A minibinder for archaemetzincin

The target was an archaemetzincin from Flavobacteriales, a member of a family of zinc metalloproteases.

Target sequence: MIKWIFLFVVASSCLFGCQKEHKKVSEDTVILVQPFEGMDNALVDTVLTTFQEVYGVKAYAKSAIAIPSYSFVDIKSPRYRADSLIRFLRDSIYPQHANVDHILGLIDEDISTTKYSNFKKKEVKSPSSKYQDWGIYGLGFCPGKTAIVSTHRLKKGTSKENFILRLKKVSCHELGHNFGLPHCPNTNCIMQDAAETIKTIDNVALQLCEACRLKIGLPAK

Its site included a strand running from Y137 to F141, a neighbouring helix carrying V170, H173 and E174, and a basic flank with R87, R90, K120 and K122.

Starting binder, 94 residues: MYSFSLTEEQVLELVREFVREGRIEDAFELLLAYLMYLAARDGEDAIDQIEEIVDRVREIMREEGVPLEKYEEELEGIELEAIHSMMYHGHPQQ

The binder laid a short strand against the target's strand and set its third and fourth helices against the basic flank. All structures and binding changes described here were computed, and none was measured. Each variant was compared with the parent sequence, the best design up to that point, and mutations always refer to the binder.

The first variant was D42G/E81D. D42 had formed a salt bridge with target K20, and E81 had packed against target F119. The variant ranked far worse, and no reliable complex could be modelled. Glycine may have loosened the second helix, or aspartate may have been too short to reach F119, but the two effects could not be separated.

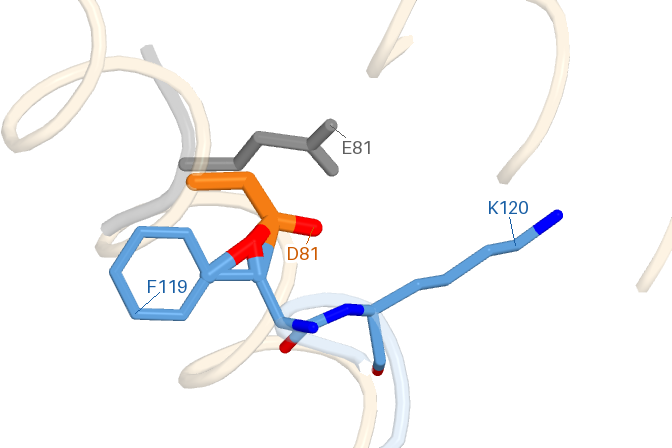
E81D beside target F119 and K120, with the old side chain in gray, the new one in orange and target residues in blue. In every panel, a dashed line is a polar contact in that particular model; the text follows the consensus of the predictions, so the two can differ.

In S5D/E73V, the loop residue S5 had only grazed target F8, while E73, in the fourth helix, had rested against target K122. The pair was predicted to bind more tightly and became the parent sequence. D5 found no lasting partner, and V73 still packed on K122, perhaps suiting the hydrocarbon part of the lysine. Contacts also shifted elsewhere, including a new backbone hydrogen bond from binder G90 to target Y137, so the source of the gain was unclear.

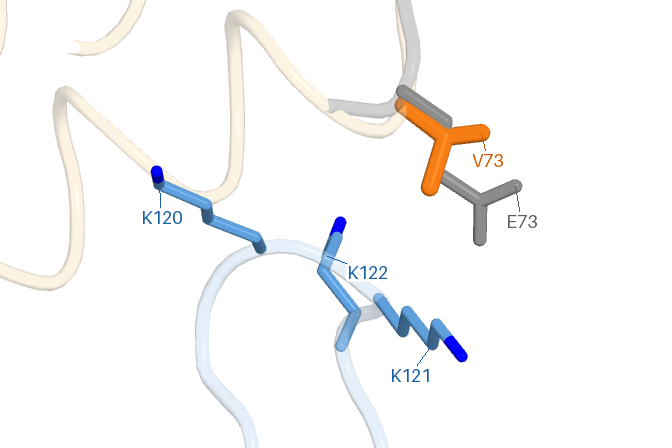
E73V near target K120, K121 and K122.

L14N changed a first-helix residue with no regular target contact. The variant ranked about the same and was not kept. Asparagine also stayed clear of the target, which probably explains the indifference.

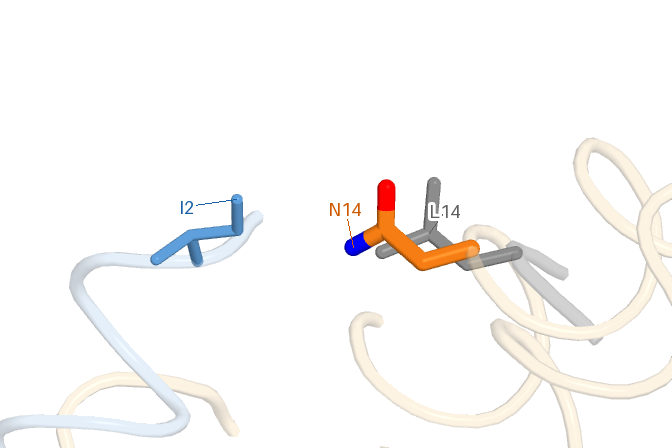
L14N with target I2.

L14N then returned in L14N/H89S/Q94E. H89, in the binder's strand, had packed on target W134, I136 and L139, and the terminal Q94 had brushed target K130. This was a better predicted binder, and all three mutations were carried forward. S89 touched only I136, while E94 settled against K130. An acid may suit that lysine-rich region, and serine may have eased crowding along the strand. Since L14N had made no difference alone, the gain probably involved one or both of the others.

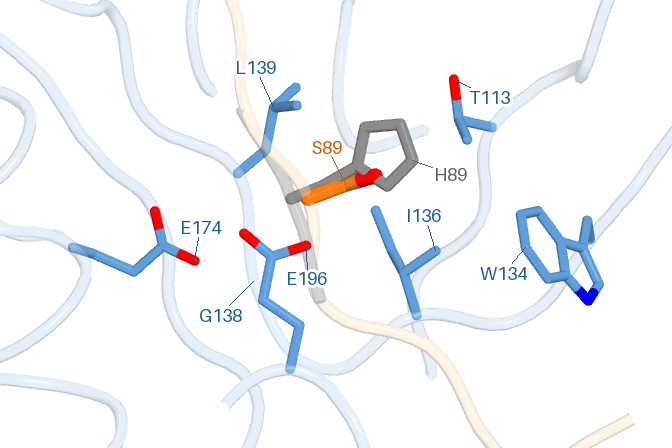
H89S among target residues including W134, I136 and L139.

E51Q removed the charge from a third-helix glutamate that had formed a salt bridge with target R87. The variant was predicted to bind far more weakly. Q51 hardly reached the arginine. Because glutamine is nearly the same size as glutamate, this single mutation pointed to the negative charge as the important feature.

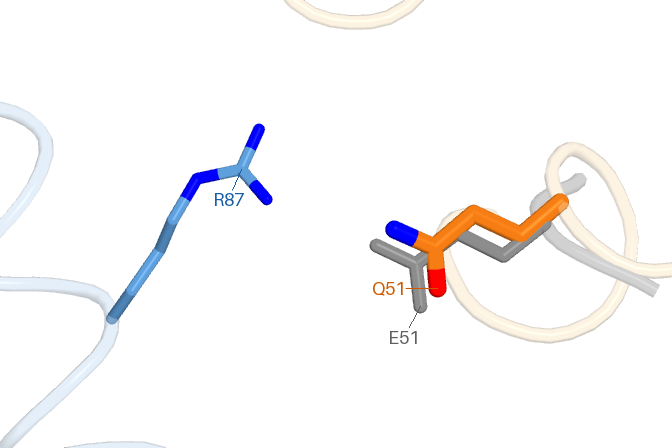
E51Q with target R87.

L80F enlarged a fourth-helix residue that had packed on target Y116 and F119. It ranked worse. The ring kept both partners and also reached target K122, but binder V73 and E76 lost their contacts with that lysine, and the salt bridge from binder E44 to target R90 disappeared. The extra bulk probably disturbed its neighbours' fit.

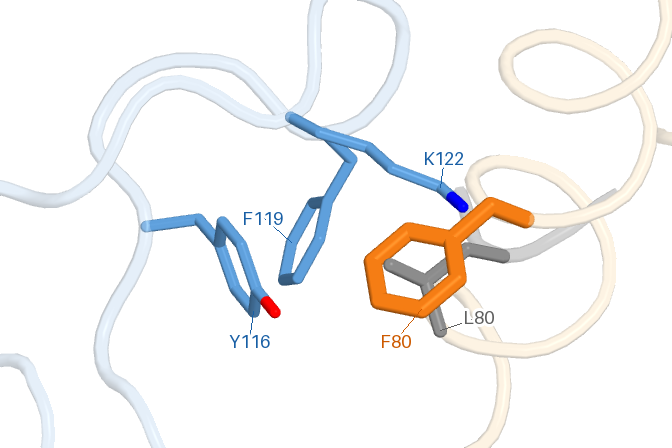
L80F beside target Y116, F119 and K122.

Next came Y2Q/D48Q. Y2 had packed on target Q19 and K20 and hydrogen-bonded to their backbone, while D48 had formed a salt bridge with target R90. The result was a poorer predicted binder. Q2 lay against target F16 instead, Q48 had no stable contact, and binder E44 also lost its salt bridge to R90. Either the missing ring or the missing charge could have been responsible.

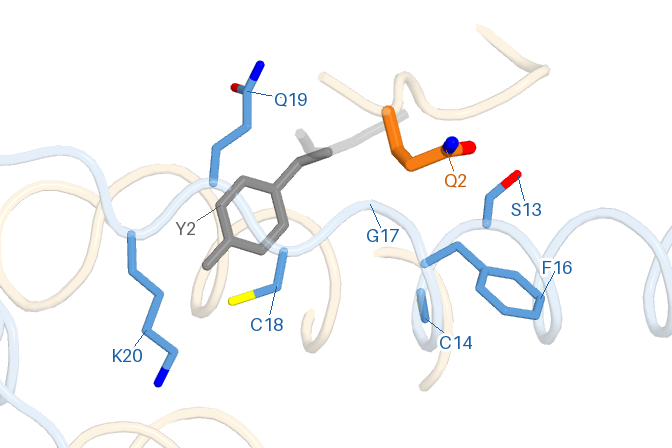
Y2Q near target F16, Q19 and K20.

D5E lengthened a loop residue that had just skimmed target L7. Predicted binding was essentially unchanged, and the parent sequence stayed. E5 packed on target I5, but this peripheral contact apparently added little.

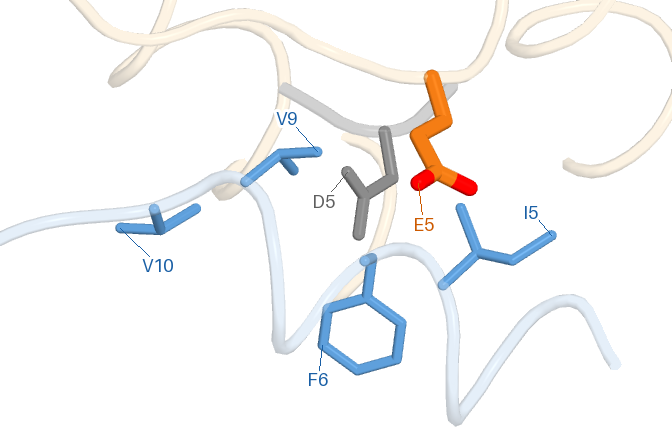
D5E near target I5, F6, V9 and V10.

E44V/P92Y altered two separate parts of the interface. E44, in the third helix, had formed a salt bridge with target R90, packed on target F141 and hydrogen-bonded to the target's P143 to T146 segment. P92 had lain against target G135 and R153. The variant ranked far worse, with no dependable placement on the target. Valine cannot make glutamate's side-chain hydrogen bonds, and tyrosine would add bulk while freeing a backbone that proline had restrained. Either could have mattered.

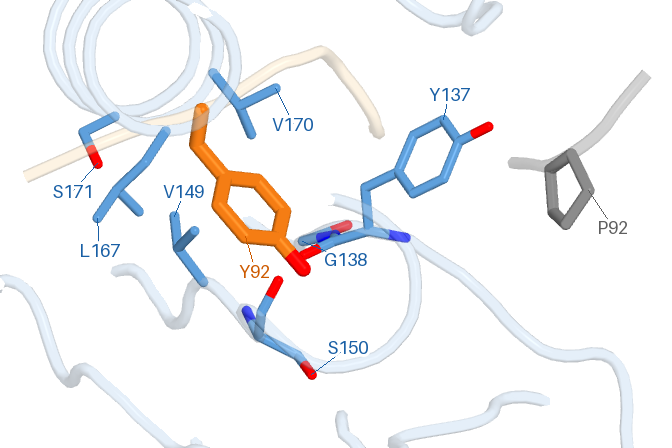
P92Y laid onto the earlier design's pose, near target Y137, G138 and V170.

In E76L/G77A/Q93T, E76 had formed a salt bridge with target K122. G77 had made only glancing contact with target F119, K120 and K122, as had Q93 with target T197. This combination was predicted to bind far more weakly and gave no trustworthy complex. Losing the charge at position 76 was a plausible cause, as was crowding at position 77, but no mutation was tested alone.

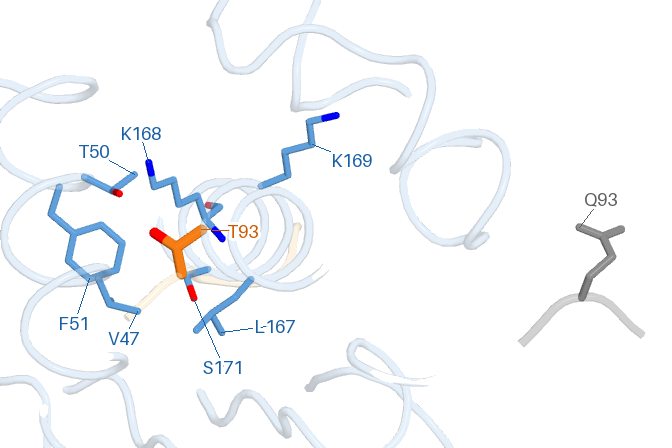
Q93T laid onto the earlier design's pose, near target L167, K168 and K169.

E29W/D42E changed the second helix. E29 had no consistent partner, and D42 by then had a backbone hydrogen bond to target K20. The variant ranked worse. W29 packed on target W4 and F8, and E42 kept the backbone bond, but binder Y2 no longer packed on K20. The new aromatic contacts brought no net gain, and the contacts did not clearly explain the decline.

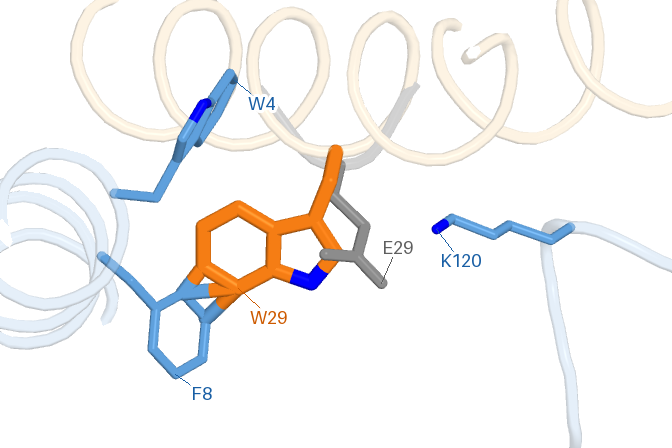
E29W with target W4, F8 and K120.

F4M/E44K/S89A involved F4, which had no steady partner, E44 with its network around target R90 and K145, and S89, which had packed on target I136. It was a far poorer predicted binder, and its position on the target was uncertain. A lysine at position 44 would face positive charges and might be repelled. Both variants that replaced E44 fared badly, suggesting that it mattered, although each carried other mutations.

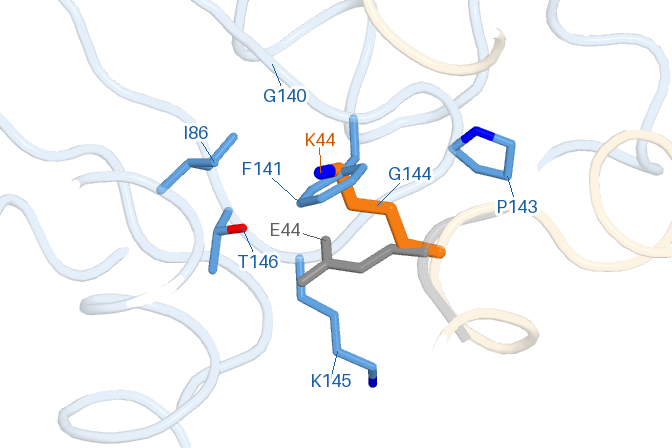
E44K laid onto the earlier design's pose, near target F141, K145 and T146.

G90I added a side chain in the binder's strand, where glycine had made only backbone hydrogen bonds to target Y137 and G138. The variant was predicted to bind far more tightly and became the parent sequence. I90 kept those bonds and packed against target Y137, V170, H173, E174, E196, T197 and I201. Isoleucine favors strand geometry, and it probably filled a pocket that glycine had left empty. Elsewhere, binder E94 gained a salt bridge to target K115. Binder E44 lost its salt bridge to target R90, so that particular bond appeared dispensable.

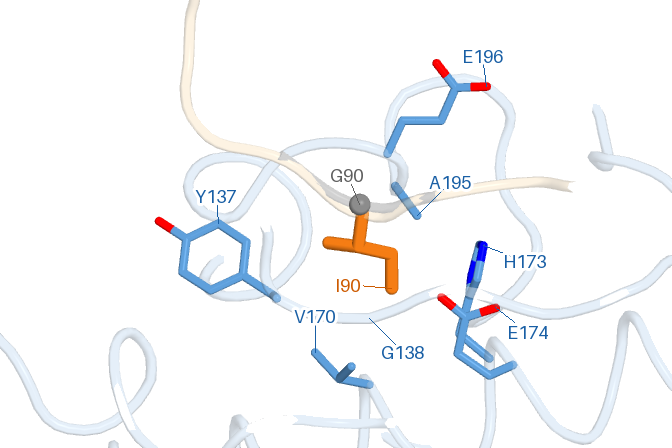
G90I among target residues including Y137, V170, H173 and E174.

F4Q/A33V changed a loop residue and a second-helix residue, neither in regular contact with the target. The variant ranked level with the parent sequence and was dropped. Q4 remained unengaged, while V33 packed on target F6 and V10. Once more, added contact with the target's amino-terminal helix gave no evident benefit.

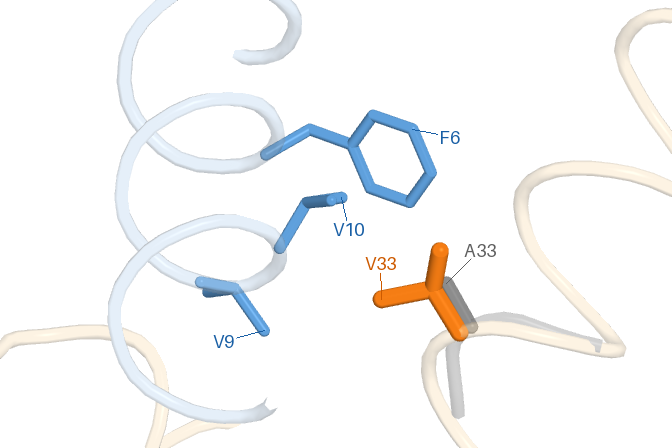
A33V near target F6, V9 and V10.

S3D placed a charge at a loop position with no persistent target contact. Predicted binding hardly moved, and the mutation was not kept. D3 likewise had no partner, so the charge probably had little to act on.

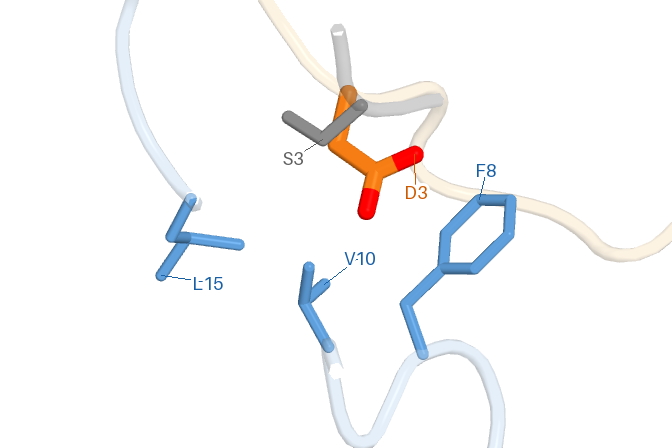
S3D with target F8, V10 and L15.

The best design overall carried S5D/L14N/E73V/H89S/G90I/Q94E. It ranked far better than the starting binder, and its interface was predicted with confidence.

Final sequence: MYSFDLTEEQVLENVREFVREGRIEDAFELLLAYLMYLAARDGEDAIDQIEEIVDRVREIMREEGVPLEKYEVELEGIELEAIHSMMYSIHPQE

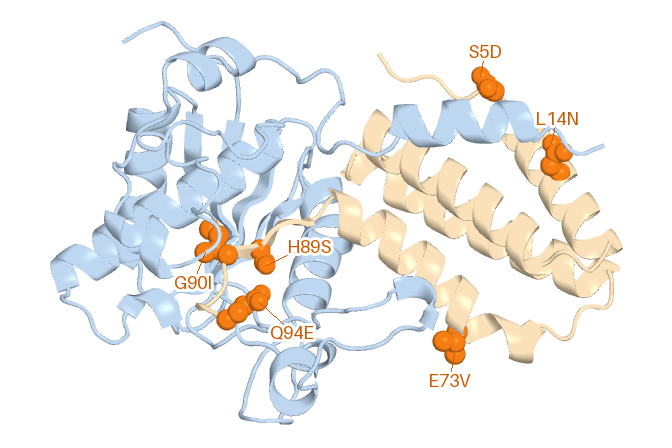
The final complex, with the target in pale blue, the binder in pale orange and side chains that differ from the start as orange spheres.

For this target, the predictions favored a binder strand paired with target Y137 to C142. Binder M87 packed on target L139 and F141, and Y88 on target H177 and H183, though neither was varied. The clearest gain came from a branched hydrophobic side chain at binder position 90, reaching toward target V170, H173 and I201.

Along the basic flank, the predictions favored acids, most clearly binder E51 opposite target R87. Evidence for E44 at the target's P143 to T146 loop, D48 opposite target R90 and E76 opposite target K122 came only from combined mutations. Against target Y116 and F119, binder position 80 did better with leucine than with phenylalanine. The changes to avoid were neutralizing or reversing those acids and enlarging L80, while extra contacts with the target's amino-terminal helix offered no clear predicted return.